# Designing a minibinder against a DUF4376 domain-containing protein

The target is a DUF4376 domain-containing protein from Burkholderiaceae.

Target sequence: MSTVYVQFSDSTKTKVVAVFGCPQDATAFPNQGAIDATDARYQAFVNPASTLTGAQAAQNAVIDSTYASAVQQSVTFKTAAGVTETFQADADSQTILMQATQGYQIAGATPSGFYWKSADNTQVAFTLADLQGLYTAILAQGWTAFQKRTTLKTQISAATTVAAVQAVNW

Starting binder sequence: SEESLEELFEKLIEKFGGAFPNQIKKIRKLILDNKELSEEKKYKIFEKVLEEFKEYFQYLKNQYKAMGLDFDFKEFFKKFNQ

This is the structural model for those sequences.
């Protein structure tokens, strides 16, 4: 028999919002109770992943984290001239690529001798069309990842048990 | 809603036809074949999926415009399947 001291969110005593080592001042911490440690309301607070809603929230966060990584993976791209290399697509690289693409799109062309560096620092001759093509390849990777994320989140939303939620992986 | 889920999914598939990603077909099956979900829940899940696709397509259009390009859904899919 293990007693825990809790605070409920309101007088209905349906939701635990705090756990105490001992009873607290009732004026400072209203809606207190002493309940068994096996009480579902206490277990939902200390182990939220054991509830369907809590498990769904936890698993959605895992999928969102993996999605953020997936959209930033390096991409393999072949220039119009036929050179194939792997290019970084982390957030900073995407920002710099779009800035260059916008600048040279406004200018109408890249300068003579223009190059873009691959992930291994190889200088690759690039045109404006190659900048646009590389960014398009990054968007295609993002589209693939987006579709997977949406499918997995739908599986999570459609699941009716904690076990089914936890089985949904990238 | 006024339209059936089958009609709504047919519109979604028609918009993304051709070499359409298998993920939308999986989403349709997950929703329409689920015997444990109420119809109300099925519509709510579909509405969320539709909103996410609409927002992502607007994002793609915005990125293409920023590059000085028009977004062509059919051409985008052609390049993706190479």
């Amino acid at each position: 028999m293990s007693t825990v001291y809790v605070q409920f969110s309101d007088s209905t005593k349906t939701k635990v919002v705090a756990v105490f080592g001992c009873p607290q001042d009732a004026t400072a911490f209203p809606n207190q109770g002493a309940i068994d440690a096996t009480d579902a309301r206490y277990q939902a607070f200390v182990n939220p992943a054991s509830t369907l809603t809590g498990a769904q929230a936890a698993q959605n966060a895992v999928i969102d984290s993996t999605y953020a990584s997936a959209v930033q993976q390096s991409v393999t791209f072949k220039t119009a001239a036929g050179v194939t290399e792997t290019f970084q697509a982390d957030a900073d690289s995407q920002t710099i690529l779009m800035q260059a693409t916008q600048g040279y799109q406004i200018a109408g062309a890249t300068p003579s001798g223009f190059y873009w560096k691959s992930a291994d620092n190889t200088q690759v001759a690039f045109t404006l069309a190659d900048l646009q093509g590389l960014y398009t390849a990054i968007l295609a990777q993002g589209w693939t990842a987006f579709q997977k994320r949406t499918t997995l989140k739908t599986q999570i939303s459609a699941a009716t048990t904690v076990a089914a939620v936890q089985a949904v992986n990238w | 809603s006024e339209e059936s889920l089958e009609e709504l999914f047919e519109k979604l598939i028609e918009k993304f036809g051709g070499a359409f990603p298998n993920q939308i077909k999986k989403i349709r099956k997950l929703i329409l074949d689920n015997k444990e979900l109420s119809e109300e829940k099925k519509y709510k899940i579909f509405e969320k999926v539709l909103e996410e696709f609409k927002e992502y397509f607007q994002y793609l259009k915005n990125q293409y415009k920023a590059m000085g390009l028009d977004f062509d859904f059919k051409e985008f899919f052609k390049k993706f399947n190479q």

All structures and effects described here are computed, not measured, and each outcome comes from comparing predicted interfaces.

## Design 1: I45N/F53P

Under I45N/F53P, predicted binding is severely impaired. Both positions lie in binder helix 3. I45 packs against target S157 and A158, whereas asparagine offers only a hydrogen bond to S157. F53 rests on target F146 and T150, and proline keeps just F146. Farther along, binder F76 loses target L139.

Proline lacks a backbone amide hydrogen and probably distorts this long interface helix, though the loss of nonpolar packing at 45 may also contribute. The starting sequence remains the working design.

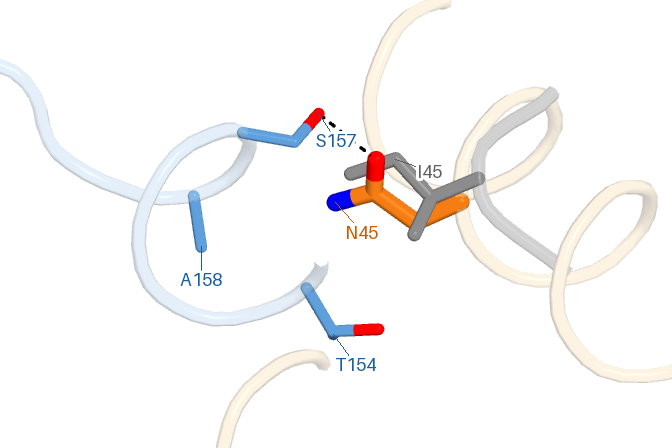
I45N beside target T154, S157 and A158, with the old side chain in gray, the new one in orange and target residues in blue. Each close-up shows one of several predicted models, with close polar atoms joined by dashes; the text follows the consensus of the predictions, so the two can differ.

## Design 2: E36Q

The E36Q variant comes out as an equivalent binder in the prediction. Binder E36, in the loop between helices 2 and 3, packs on target T160 and hydrogen-bonds to it. Glutamine has the same reach and does both, so the negative charge appears unnecessary beside this neutral residue. The working design keeps E36.

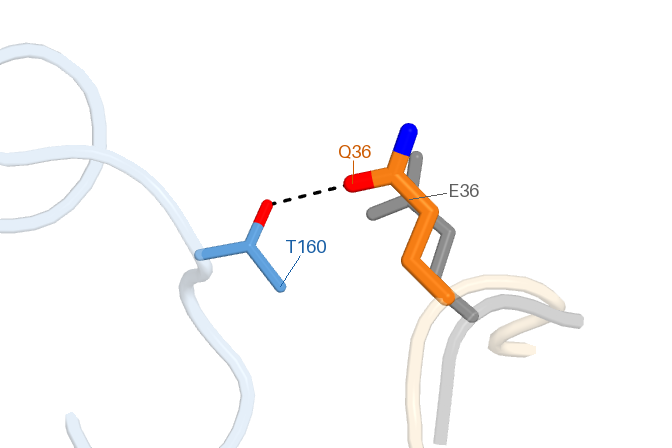
E36Q beside target T160.

## Design 3: I45L/F76V

Predicted binding strength for I45L/F76V is higher than for the working design. Leucine at 45 preserves the nonpolar packing on target S157 and A158. In binder helix 4, F76 lies against target L139, A140 and W143, but the smaller valine makes no consistent contact. Meanwhile binder F80, already on A140, picks up L139 and W143.

Removing one ring may let the ring a turn away settle onto the same hydrophobic patch. That is an inference, and leucine could equally be responsible for the gain. Both replacements enter the working design.

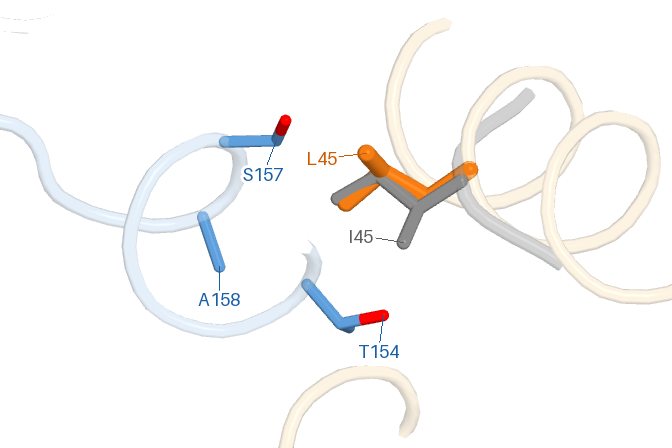
I45L beside target T154, S157 and A158.

## Design 4: L45P/A66K

Against the working design, the predicted outcome for L45P/A66K is a heavy loss. Before the change, L45 packs on target S157 and A158, and A66, at the far end of helix 3, sits against target M98 and Q102. The variant cannot be placed reliably on the target, so its contacts are unknown.

Proline may disrupt the helix, and a long, charged lysine may not fit where a methyl group did. Either could be enough, and neither is kept.

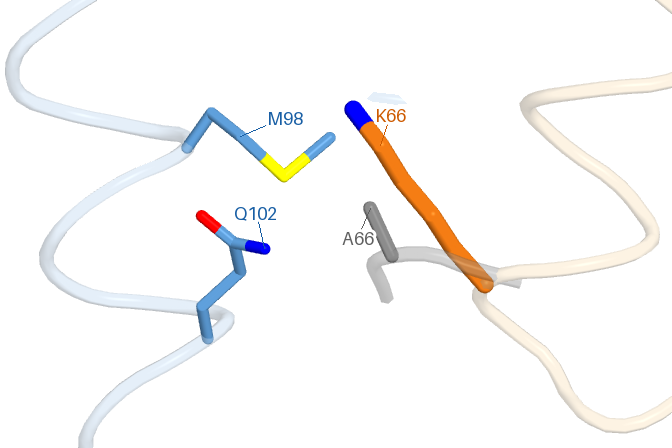
A66K beside target M98 and Q102, with the variant laid onto the earlier design's pose.

## Design 5: Y59L

Taken on its own, Y59L appears neutral for predicted binding. Y59, in binder helix 3, touches target L139, and the shorter leucine has no persistent partner. Binder L60, Q63 and F80 also cover L139 in the working design, which may be why the ring is dispensable. Y59 stays.

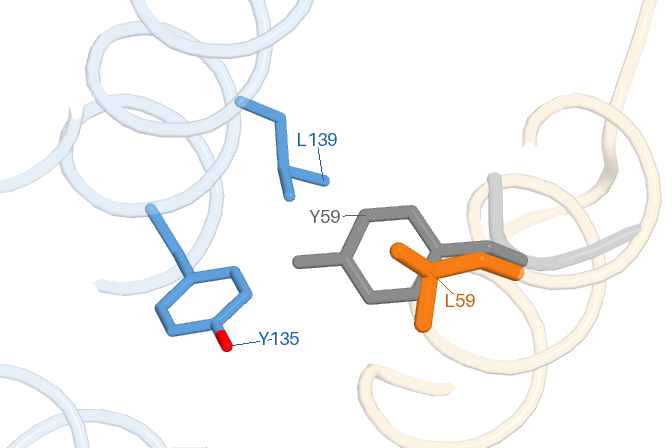
Y59L beside target Y135 and L139.

## Design 6: E36D

Predicted binding is preserved under E36D. In the current model, E36 packs on target T160 without its earlier hydrogen bond. Aspartate, shorter by a methylene, only grazes T160. Together with E36Q, this suggests that neither charge nor reach matters much at this loop position. The working design is unchanged.

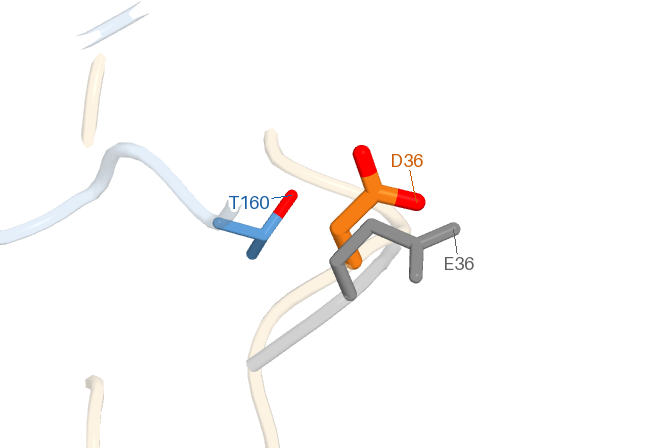
E36D beside target T160.

## Design 7: Q23S/F77I

For Q23S/F77I, the computed verdict is an equivalent binder. Q23, in binder helix 2, packs on target Q147 and hydrogen-bonds to T151. Serine stays against Q147 and forms its hydrogen bond there instead. In helix 4, isoleucine keeps the contact that F77 makes with target W143. Binder E52 also trades its hydrogen bond to target T150 for a salt bridge with R149.

These look like even exchanges, although a benefit from one replacement could mask a cost from the other. Neither is carried forward.

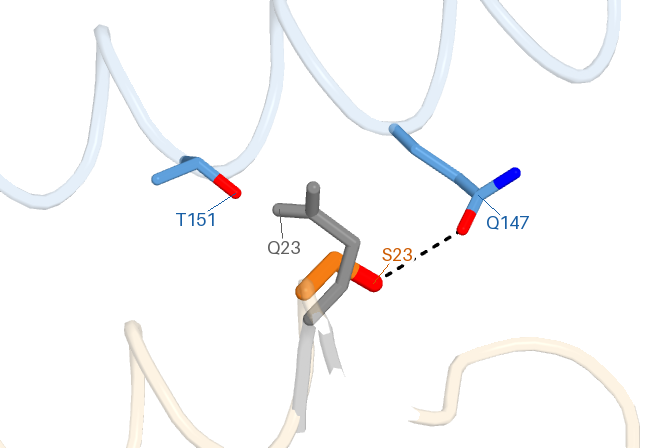
Q23S beside target Q147 and T151.

## Design 8: F20W/Y56E

Modelled binding strength for F20W/Y56E seems level with the working design. Binder F20, in the loop before helix 2, packs on target W143 and Q147, and the larger tryptophan adds T144. Y56, in helix 3, lies against target W143 and F146 and hydrogen-bonds to the backbone of G142 and W143. Glutamate retains the packing but loses that bonding.

Elsewhere, binder I27 and V49 gain target T150, and F53 gains W143. The added packing may offset what the tyrosine provided, so this result does not show that Y56 is expendable. The working design keeps F20 and Y56.

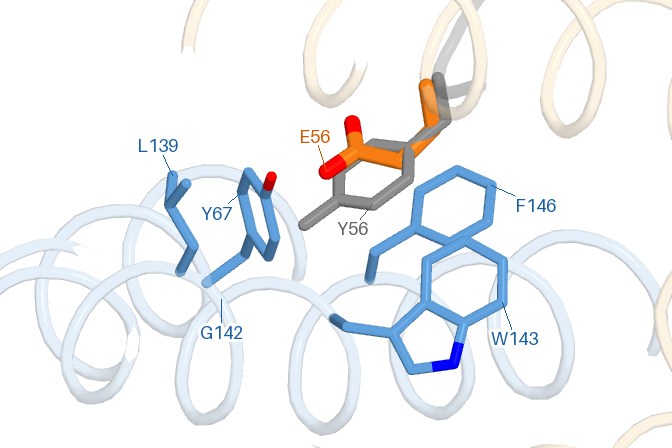
Y56E beside target Y67, L139, G142, W143 and F146.

## Design 9: L60P/K79S

Compared with the working design, L60P/K79S is a large predicted loss. L60 packs on target L139 from within helix 3, whereas proline merely brushes Y135. K79, in helix 4, has a marginal contact with target T136 that serine does not maintain.

The damage spreads along helix 3: binder E52 loses its hydrogen bond to T150, Y59 leaves L139, and Q63 loses its hydrogen bond to Y135. A helix distorted by proline would explain this pattern, though K79S is not tested separately. Both replacements are dropped.

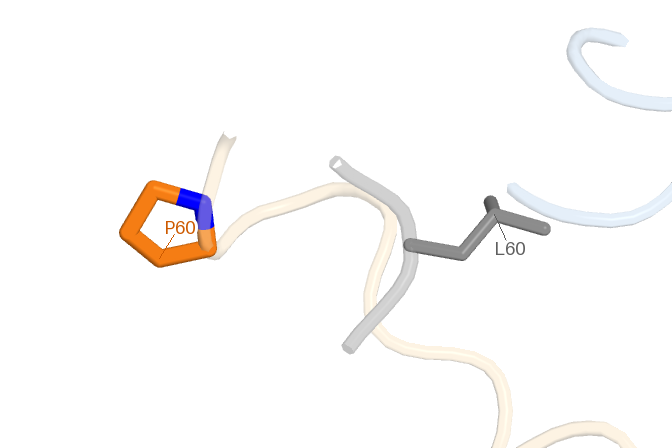
L60P, with the old binder laid onto the new pose and no target residue close enough to be drawn.

## Design 10: L30R

By itself, L30R is predicted to disfavor binding. L30, in binder helix 2, packs on target T154 and Q155. Arginine keeps only Q155, and binder L45 also loses target S157.

Threonine is polar, but its methyl group offers a surface for nonpolar packing. A compact leucine probably covers T154 better than a flexible, charged chain does, and may also help seat the neighboring helix. L30 stays.

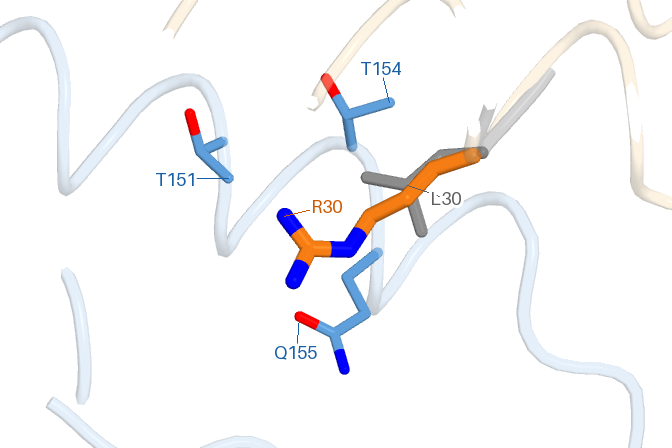
L30R beside target T151, T154 and Q155.

## Design 11: Q23T

Under Q23T, predicted binding improves. Threonine gives up the glutamine's hydrogen bond to target T151 and forms one with Q147, while still packing on that residue.

Serine makes the same contacts in design 7 without a gain, so the contacts alone do not explain the result. Threonine's methyl group may improve the fit or steady the hydroxyl, or F77I may have hidden a benefit from serine. Q23T joins I45L/F76V in the working design.

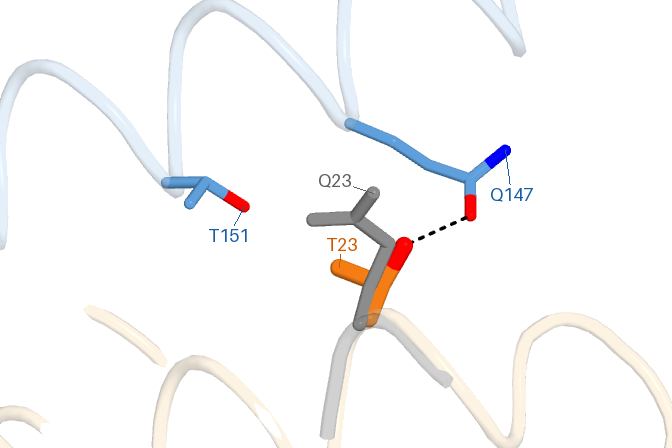
Q23T beside target Q147 and T151.

## Design 12: N81F

The prediction for N81F is an impaired binder. N81, near the end of binder helix 4, only skims target W143, and phenylalanine finds no stable contact. At the same time, binder Y64 and M67 gain target T136, while A66 loses Q102.

These shifts suggest some rearrangement of the binder, but they do not clearly account for the loss. The working design keeps N81.

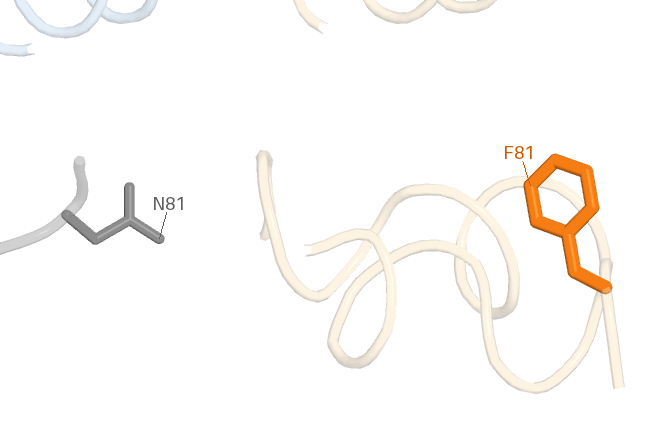
N81F, with the old binder laid onto the new pose and no target residue close enough to be drawn.

## Design 13: Q63H/N81F

Predicted binding strength for Q63H/N81F is lower than for the working design. Q63, in binder helix 3, hydrogen-bonds to target Y135 and packs on Y135 and L139. Histidine retains all of this and adds M98. This time F81 does reach the target, at A140 and W143, and binder F80 gains T136.

The extra contacts therefore bring no predicted advantage. N81F is unfavorable alone and is the likelier cause, although exposure of its ring cannot be the whole explanation, since it packs here. The effect of histidine remains unresolved, and neither replacement is kept.

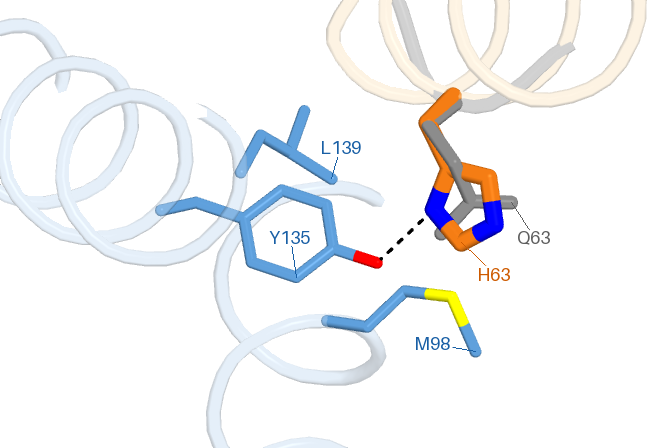
Q63H beside target M98, Y135 and L139.

## Design 14: E52D

Relative to the working design, the predicted outcome for E52D is a wash. E52, in binder helix 3, packs on target F146 and hydrogen-bonds to T150. Aspartate keeps F146 but loses the bond, presumably because it is shorter. That bond seems to contribute little, consistent with its replacement by a salt bridge at no net cost in design 7. E52 stays.

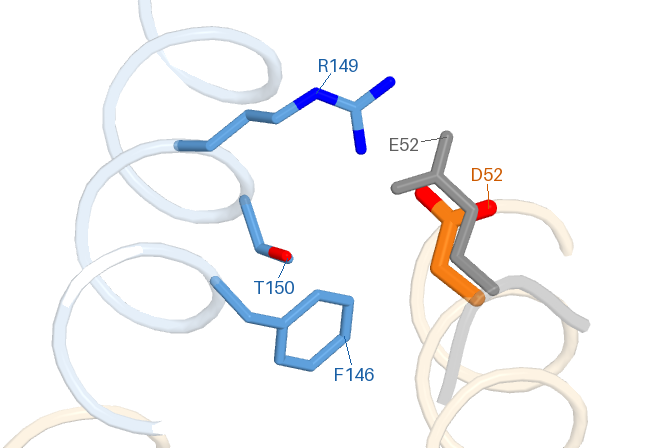
E52D beside target F146, R149 and T150.

## Design 15: M67I

On its own, M67I appears to leave predicted binding about the same. M67, at the end of binder helix 3, packs among target M98, T101, Q132 and Y135 and makes a backbone hydrogen bond to Q132. Isoleucine keeps everything except the packing on Q132. Nearby, binder Y64 gains target T136 and A66 loses Q102.

The site seems to accept either nonpolar shape, and the backbone bond does not require methionine. The working design keeps M67.

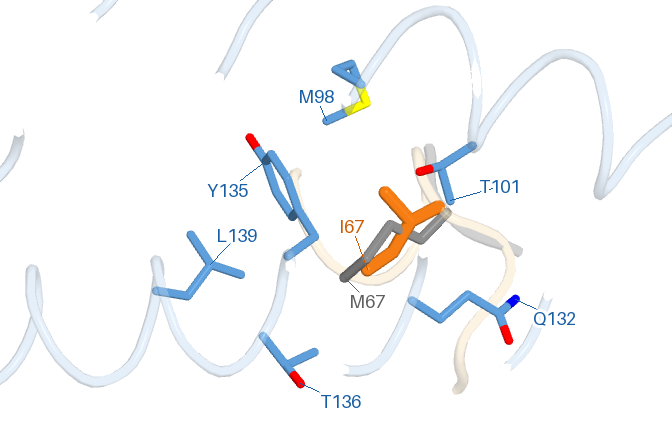
M67I beside target M98, T101, Q132, Y135, T136 and L139.

## Design 16: F53M/F80V

Predicted binding is impaired under F53M/F80V. F53, in binder helix 3, packs on target F146 and T150, whereas methionine makes only glancing contact with F146. F80, in helix 4, spans target L139, A140 and W143, but valine reaches only W143.

Each replacement removes a broad ring from a largely hydrophobic surface. Lost packing is the likely cause, although it cannot be apportioned between the two sites. Neither is carried forward.

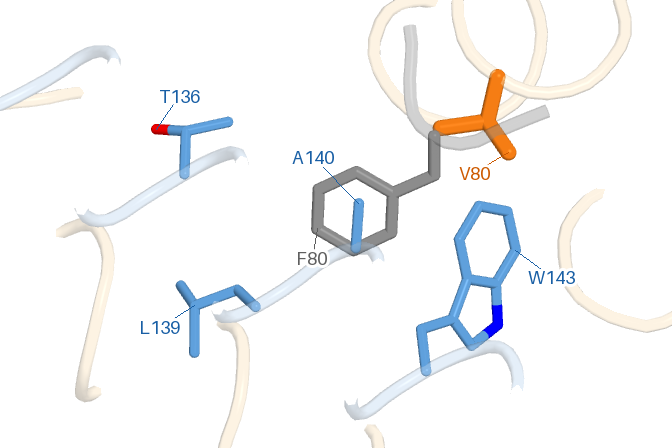
F80V beside target T136, L139, A140 and W143.

## The resulting binder

The best design overall is design 11, which carries Q23T/I45L/F76V. It is predicted to bind better than the starting sequence, and its interface is modelled with confidence.

Final binder sequence: SEESLEELFEKLIEKFGGAFPNTIKKIRKLILDNKELSEEKKYKLFEKVLEEFKEYFQYLKNQYKAMGLDFDFKEVFKKFNQ

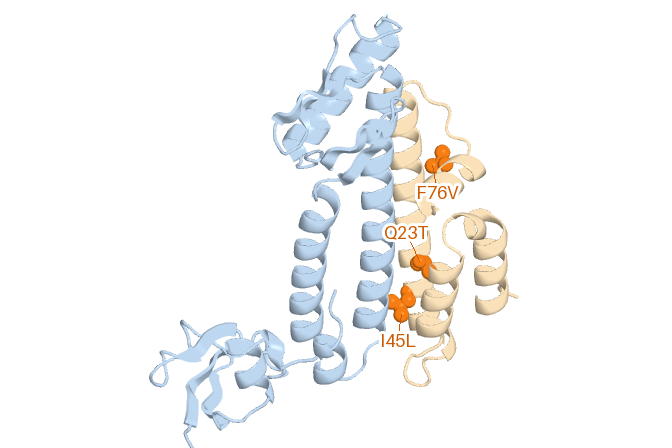
The whole final complex, with the target in pale blue, the binder in pale orange and the side chains that differ from the start as orange spheres.

## What this target wants from a binder

The predictions favor broad nonpolar coverage of the helical surface formed by target L139, A140, W143 and F146. Binder F53, Y56, L60 and F80 lie across it, supported by F20, F57 and F77. Rings at 53 and 80 are worth keeping, though the evidence comes from paired replacements. Bulk is not uniformly useful: the best design has a small valine at 76, and the ring at 59 appears optional.

Toward target T154 to A158, the models favor aliphatic side chains, with leucine at binder 30 and, less certainly, at 45. At the opposite end, binder 67 accepts methionine or isoleucine against target M98, T101 and Y135, while alanine is the safer choice at 66.

Among polar contacts, the clearest predicted preference is for threonine at binder 23, hydrogen-bonded to target Q147. Y56 and Q63 also supply hydrogen bonds in the final model, but their separate value is untested. Positions 36 and 52 tolerate conservative changes.

The predictions argue against arginine at 30 and phenylalanine at 81. Above all, they argue against proline in helix 3, which appears in every large loss, albeit always alongside another replacement.